# Fitting a nanobody to a UPF0235 protein

The surface this nanobody covers is made of helices and adjoining loops, where several lysines lie among glutamates and small nonpolar patches. It belongs to the UPF0235 protein GCM10007047_12770 from Cerasicoccus arenae.

Target sequence: MALMIRIFASPKASRTEIAGWQEDTLKVRIAAPPVDGQANTELVKFLAKHLGLPKRAVTIVSGEGGRRKVIAVEEMSTTELMAKLPPR

Starting nanobody: QVQLVETGGGLVQAGGSLRLSCVASGGTFSIYNAGWFRQAPGKERDFVAGIYWEGGSTYYQDSVKGRFTISRDNAKNTVYLQMNSLKPEDTAVYYCKAAIVLNPEDDDLEVVWGRGTLVTVSS

Predicted starting complex, target first:
């Protein structure tokens, strides 16, 4: 069963990092340009590493071309996921 | 093949303490992060505590904050869980999990689980 996270992605940052929540959306700064899928690749790599998961467990399921995305996270419970993300 | 082996489980009275250990071994690897999970009778396995190997940042399920402390020994590929002020609700099989890097040129992770160690907290 996959968990869904709404993401607002800000490319061209100096470093990739979670920047907290805005309502139900997790803000993530991305140290990559928004070209040729580079920002999406960096986002998936960063989230998989941050969550301690293989990259296959983290997929963009909507918003590949936009800043607002939905990410599916597999192989993780809600309790673990929320413990690794900032509090709301 | 990387294996995780938990030790330190047992029977303890409420209010008591136990320290769990989890040793990772087998082949060439580095640990990216590790954590403890538990499965109580009739429940699904759930997260307890985790630690990132670089920097040593820790994170906990709310119900164990202030009572449990996760730590690691980099040289021994070992993660620990110090459990204080134990309650009967903490009774479960405790599992170690690690996310590891087998190939440092590959930026992907593999997840490995231990076989578990039983903790019983009696009233």
């Amino acid at each position: 069963m996959a968990l869904m996270i709404r993401i607002f992605a800000s490319p061209k940052a100096s470093r990739t990092e979670i920047a907290g929540w805005q309502e139900d959306t997790l803000k993530v700064r991305i140290a990559a340009p928004p070209v040729d899928g580079q920002a999406n690749t960096e986002l998936v790599k960063f989230l998989a590493k941050h969550l301690g998961l293989p990259k296959r467990a983290v997929t963009i399921v909507s918003g590949e071309g936009g800043r607002r995305k939905v990410i599916a996270v597999e192989e993780m419970s809600t309790t673990e996921l929320m413990a690794k993300l900032p509090p709301r | 093949q990387v294996q995780l082996v938990e030790t330190g489980g047992g029977l303890v009275q409420a209010g008591g303490s136990l320290r769990l250990s989890c040793v990772a071994s087998g082949g060439t690897f580095s640990i990216y992060n590790a954590g403890w999970f538990r499965q109580a009778p009739g429940k699904e396995r759930d997260f307890v505590a985790g630690i990132y190997w670089e920097g040593g940042s820790t994170y906990y399920q709310d119900s164990v904050k202030g009572r449990f402390t996760i730590s690691r020994d980099n040289a021994k590929n070992t993660v620990y869980l110090q459990m204080n002020s134990l309650k009967p609700e903490d009774t479960a099989v405790y599992y170690c999990k690690a996310a590891i890097v087998l190939n440092p040129e590959d930026d992907d992770l593999e997840v490995v689980w231990g076989r578990g160690t039983l903790v019983t907290v009696s009233s």

All structures and effects described here come from computation, with none measured in the laboratory. Numbering runs sequentially along each chain, without an antibody scheme. Every mutation is in the binder, and each candidate is compared with its parent, the best design so far.

## 1. Tyr32→His/Tyr52→Trp

What does Tyr32→His/Tyr52→Trp do, exchanging rings in CDR1 and CDR2? The pair is predicted to stabilize the complex, and this candidate becomes the parent.

His32, like the tyrosine, rests against target Lys49 and hydrogen-bonds to its backbone. Trp52 gives up a hydrogen bond to the backbone of target His50, but still touches that residue and also reaches Leu51 and Lys84. The broader ring may repay the lost bond, though neither mutation can be credited alone.

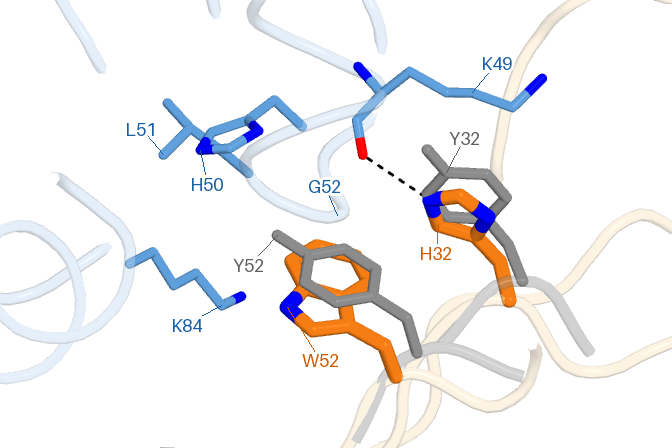
Tyr32→His/Tyr52→Trp near target Lys49, His50, Leu51 and Lys84, with old side chains gray, new ones orange and target residues blue. Each close-up shows one of several predicted models, with close polar atoms joined by dashes; the discussion ignores those that don't recur across predictions.

## 2. Leu109→Glu

How does Leu109→Glu in CDR3 fare? It is expected to hurt badly, so the leucine stays.

Leu109 lies against target Lys49, Gly52 and Leu53, whereas the glutamate candidate cannot be placed reliably on the target. Despite the nearby lysine, this spot probably needs nonpolar packing, and a carboxylate is costly to remove from water.

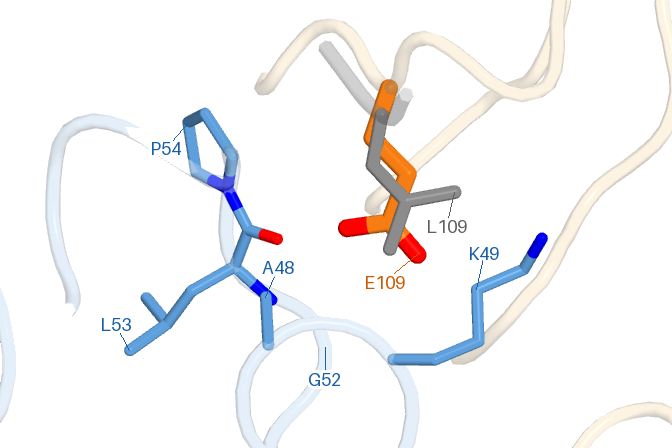
Leu109→Glu, overlaid on the parent's pose, beside target Lys49, Gly52 and Leu53.

## 3. Asn33→Glu

And an acid in CDR1, through Asn33→Glu? This one is expected to help, and it is carried forward.

Asn33 only grazes target Lys84. The longer Glu33 forms a salt bridge with it, and binder Trp52 gains contact with target Gly52. These gains apparently outweigh having the like charge of target Glu80 close by.

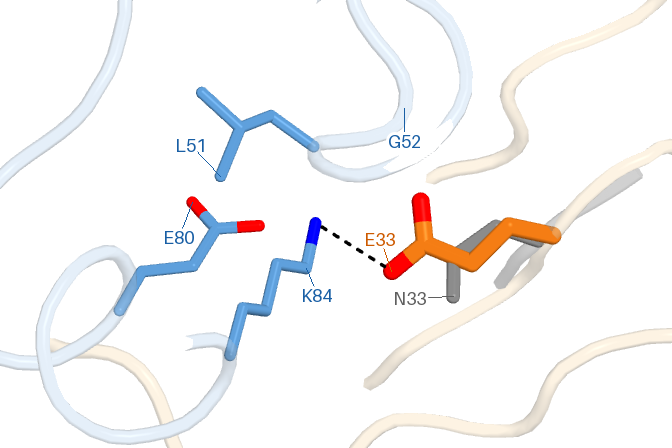
Asn33→Glu with target Leu51, Gly52, Glu80 and Lys84.

## 4. Tyr59→Phe

What follows when Tyr59→Phe removes a CDR2 hydroxyl? Predicted stability hardly moves, and the parent stands.

Either ring sits against target Ala83 and Lys84, suggesting that the hydroxyl adds little here.

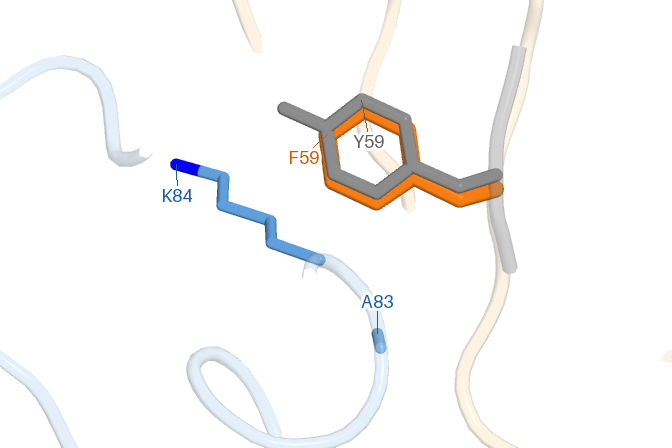
Tyr59→Phe beside target Ala83 and Lys84.

## 5. Glu33→Arg

What if Glu33→Arg reverses the charge in CDR1? The reversal is predicted to destabilize the complex severely, and Glu33 is retained.

The acid that paired with target Lys84 is gone, and no dependable binding arrangement emerges. Arginine might have paired with target Glu80, but its bulk and its repulsion from Lys84 plausibly count for more. That fits the order here: acid ahead of amide, with the base faring poorly.

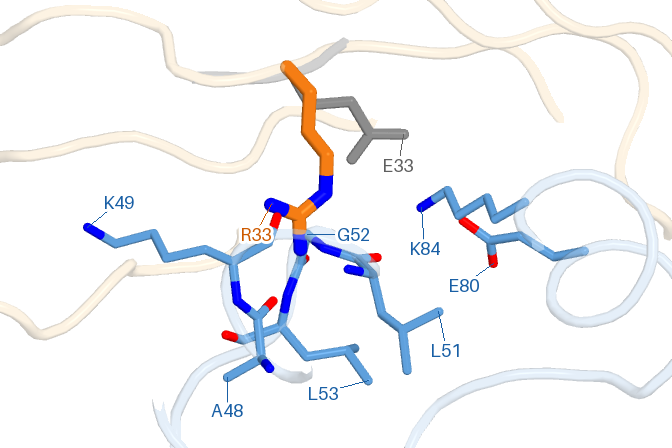
Glu33→Arg, superimposed on the parent's pose, with target residues including Glu80 and Lys84.

## 6. Val111→Leu

What comes of lengthening a CDR3 side chain with Val111→Leu? The mutation is predicted to stabilize the complex and joins the parent.

Valine merely brushes target Gly52 and Pro54, while leucine settles against Pro54 and Glu75. Its added reach seems to close a gap, enough to offset binder Tyr59 losing contact with target Ala83.

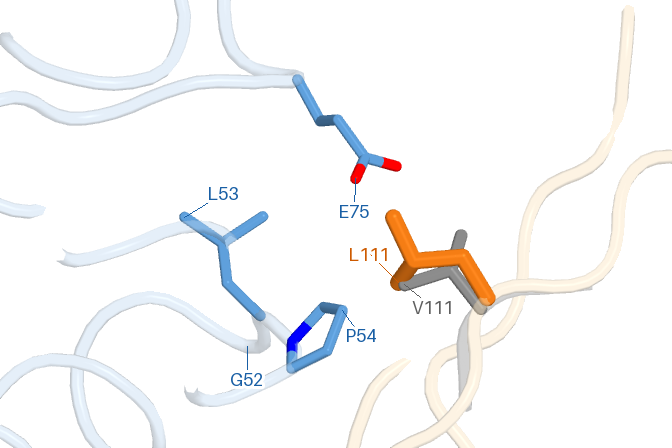
Val111→Leu near target Gly52, Leu53, Pro54 and Glu75.

## 7. Glu105→Asp

Does shortening a CDR3 acid, Glu105→Asp, matter? It is expected neither to help nor to hurt, and is not kept.

Neither acid holds a lasting contact with the target. Binder His32 and Tyr59 pick up packing against target Lys49 and Ala83, respectively, without evident benefit.

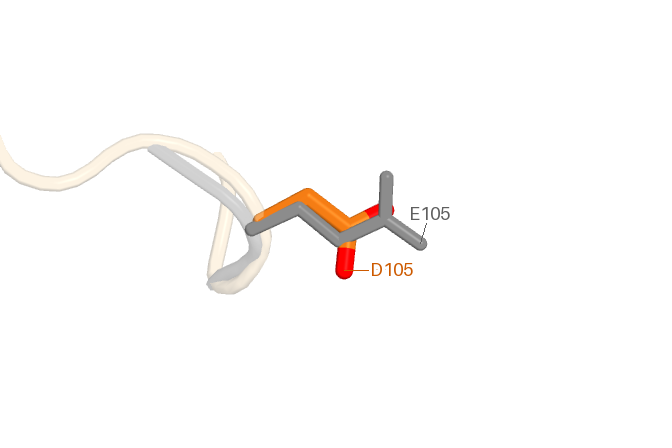
Glu105→Asp, with no target residue near enough to draw.

## 8. Val101→Arg

How about adding positive charge to CDR3 with Val101→Arg? The prediction is essentially unchanged, as is the parent.

Neither side chain steadily engages the target. Elsewhere, binder Glu110 gains a salt bridge to target Arg56 and binder His32 and Tyr59 gain packing, while binder Leu109 loses touch with target Lys49. These shifts may cancel or simply be minor.

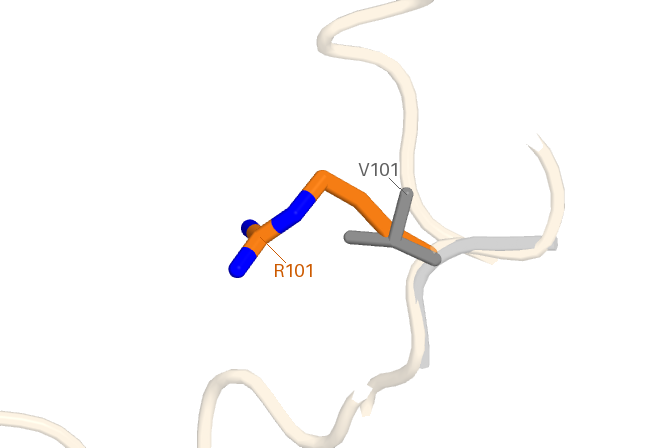
Val101→Arg, with no target residue within drawing range.

## 9. Asn103→Asp

And adding negative charge to the same loop with Asn103→Asp? The complex is predicted to be about as stable as before, so Asn103 remains.

Both amide and acid lack a steady partner on the target. Even facing a lysine-rich surface, an extra acid seems to offer little unless it is positioned to pair.

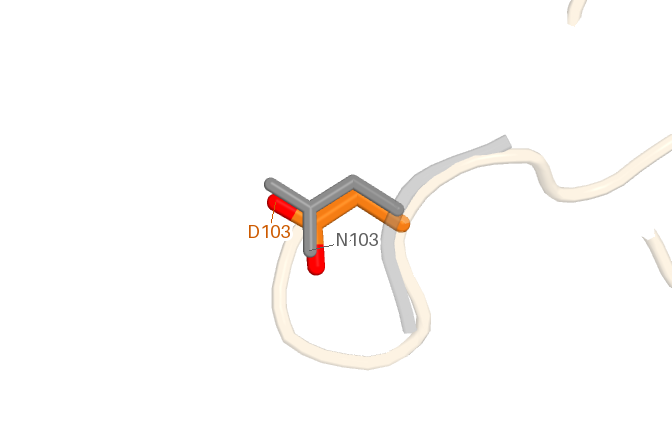
Asn103→Asp, too far from the target for any of its residues to appear.

## 10. Ile100→Val

What is the effect of trimming a carbon with Ile100→Val? The expected effect is neutral, and the parent is kept.

This CDR3 position makes no persistent target contact in either form. The bridge from binder Glu110 to target Arg56 appears again, once more with no net gain.

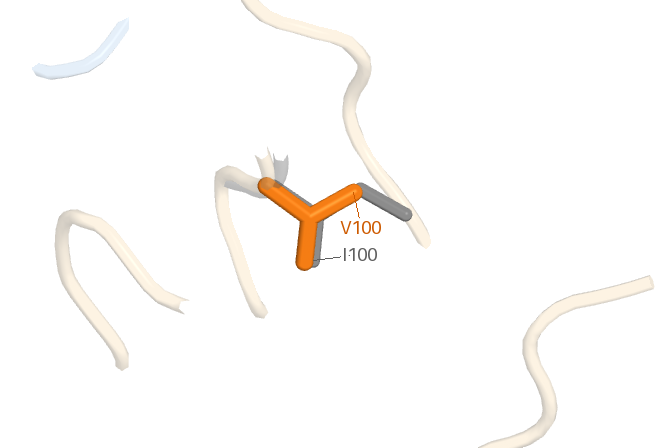
Ile100→Val, with no target residue close enough to show.

## 11. Tyr59→Thr

What happens when Tyr59→Thr replaces a ring with a small polar group? Computed stability stays about level, and the mutation is left behind.

In this parent, Tyr59 leans on target Lys84 and hydrogen-bonds to it. Threonine instead bonds to the backbone of target Ala83, while binder His32 gains packing on target Lys49. Together with phenylalanine, this suggests a tolerant position.

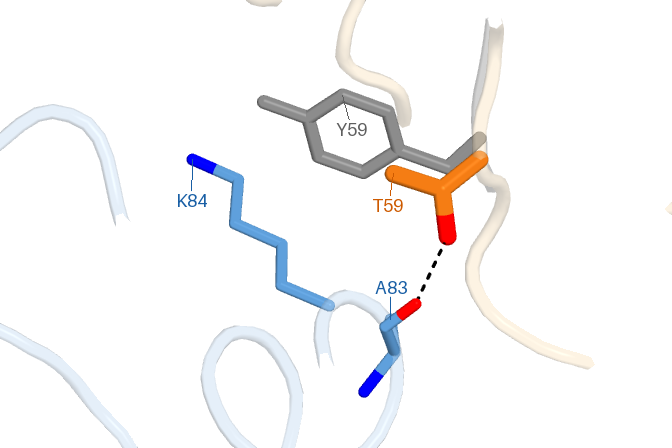
Tyr59→Thr next to target Ala83 and Lys84.

## 12. Leu111→Phe

How does an aromatic ring in CDR3, from Leu111→Phe, compare? It is expected to hurt, and leucine keeps its place.

Phenylalanine preserves the contacts with target Pro54 and Glu75 and adds Leu53, and binder Tyr59 regains target Ala83. But the binder loses Asp46's hydrogen bond to target Thr79, Lys97's salt bridge to target Glu80 and Ala99's contact with target Gly52. Valine thus seems too short, while phenylalanine may be big enough to shift the wider interface.

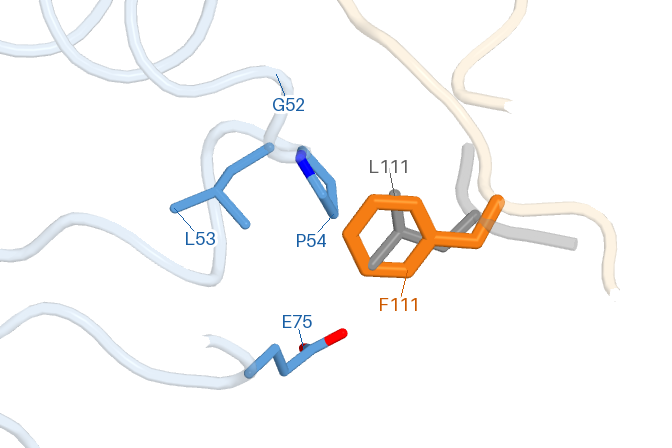
Leu111→Phe with target Gly52, Leu53, Pro54 and Glu75.

## 13. Ala99→Leu/Asp107→Tyr

What do the larger CDR3 side chains of Ala99→Leu/Asp107→Tyr bring? Together they are predicted to destabilize the complex greatly, and both are dropped.

In the parent, Ala99 touches target Gly52, and Asp107 forms a salt bridge with target Lys45. The candidate has no trustworthy pose. Crowding at the first site, lost charge pairing at the second, or both could be responsible.

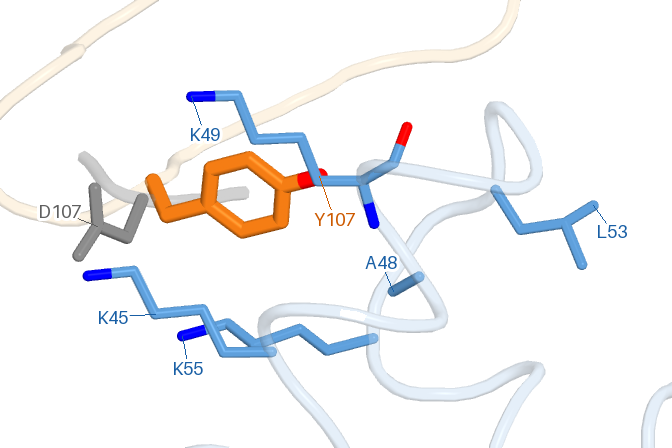
The Asp107→Tyr mutation of the pair, near target Lys45, Lys49 and Lys55.

## 14. Asp107→Glu

What if Asp107→Glu lengthens that acid? No appreciable change is predicted, so aspartate stays.

Both acids lie against target Lys45 and form a salt bridge with it, and binder Tyr59 recovers contact with target Ala83. The flexible lysine can presumably accommodate either length.

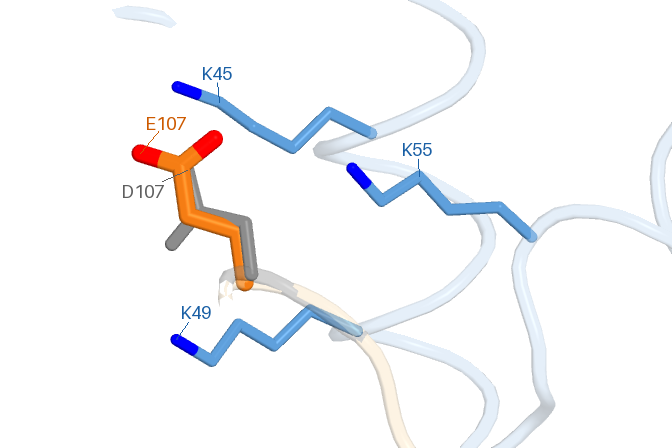
Asp107→Glu beside target Lys45, Lys49 and Lys55.

## 15. Lys97→Tyr/Asp107→Asn

Where does removing opposite charges with Lys97→Tyr/Asp107→Asn lead? The combination is expected to hurt a great deal and is not adopted.

Binder Lys97 pairs with target Glu80, although it also sits near the like charge of target Lys84. The mutations remove the charges behind this bridge and the one to target Lys45, and the candidate's placement becomes uncertain. Lost pairing is a likely cause, but the two effects cannot be separated.

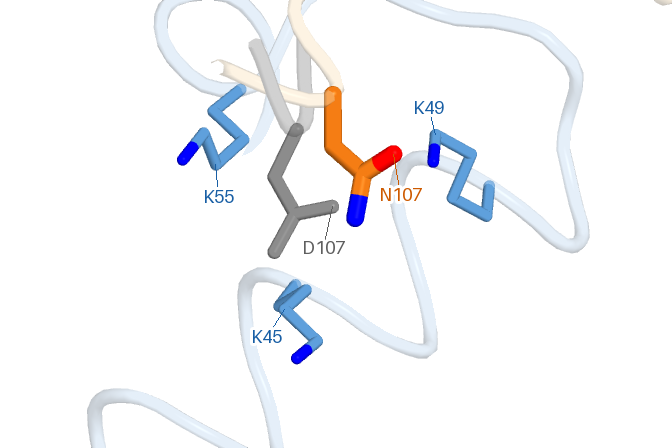
The Asp107→Asn mutation, laid over the parent's pose, with target Lys45, Lys49 and Lys55.

## 16. Ala99→Lys

What does Ala99→Lys do on its own? It is predicted to destabilize the complex sharply, leaving alanine in the parent.

Alanine's methyl group fits against target Gly52, and no convincing pose is found with lysine. Space is probably tight, which would also fit the earlier Leu99 candidate. Repulsion from target Lys84 may add to the cost.

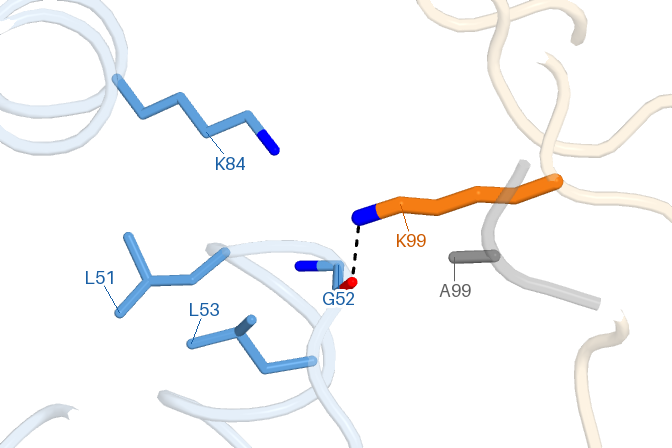
Ala99→Lys near target Leu51, Gly52, Leu53 and Lys84.

## 17. Ala34→Met/Gly55→Asp

How does the complex respond to Ala34→Met/Gly55→Asp in CDR1 and CDR2? Its predicted stability is much the same, and neither mutation is kept.

Neither position has a consistent target contact before or after. Binder His32 and Tyr59 again gain packing against target Lys49 and Ala83, to little apparent effect.

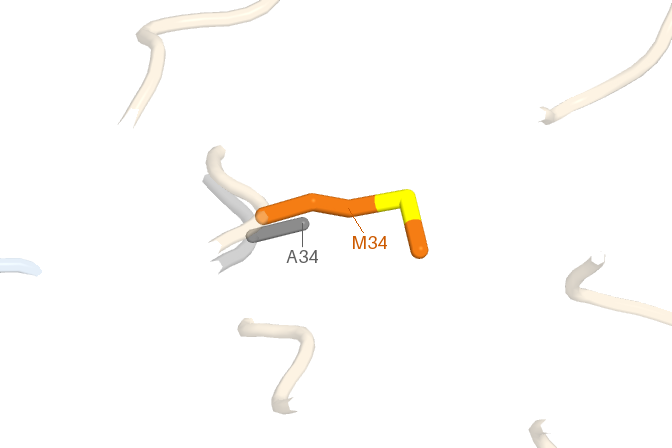
The Ala34→Met mutation, with no target residue near enough to include.

## What this target wants

The best design carries Tyr32→His/Asn33→Glu/Tyr52→Trp/Val111→Leu. Its interface is modelled with confidence, and its complex is predicted to be far more stable than the starting one.

Final sequence: QVQLVETGGGLVQAGGSLRLSCVASGGTFSIHEAGWFRQAPGKERDFVAGIWWEGGSTYYQDSVKGRFTISRDNAKNTVYLQMNSLKPEDTAVYYCKAAIVLNPEDDDLELVWGRGTLVTVSS

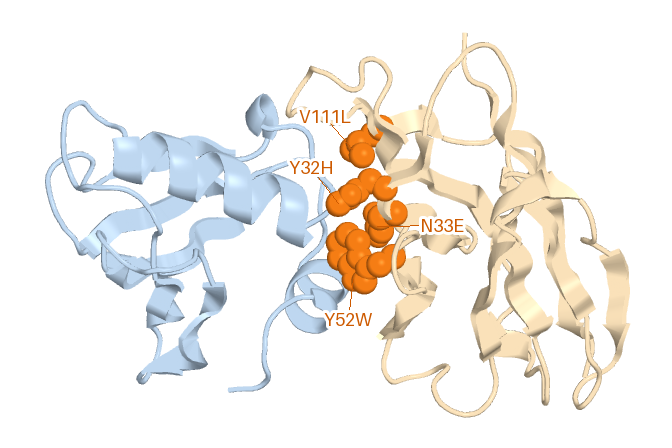
The whole final complex, with the target pale blue, the binder pale orange and side chains that differ from the start as orange spheres.

The predictions favor charges placed beside specific partners: glutamate at binder position 33 for target Lys84, and either acid at 107 for target Lys45. Binder Lys97, facing target Glu80, also looks worth keeping, although the charges at 97 and 107 are removed only in double mutations.

Around the target loop from Gly52 to Pro54, they favor nonpolar side chains of fitting size: a small alanine at binder position 99 and leucines at 109 and 111. Binder His32 and Trp52 are favored as a pair. The binder's framework residues Phe37, Asp46, Phe47 and Gln61 cover the area around target Thr79 and Glu80, and its Asp108 bonds to the backbone of target Lys55, but no candidate tests these.

The predictions argue against arginine at binder position 33, a long side chain such as lysine at 99, glutamate at 109 and phenylalanine at 111. Position 59 accepts several side chains, and the mutations at positions without steady target contact are expected to change little.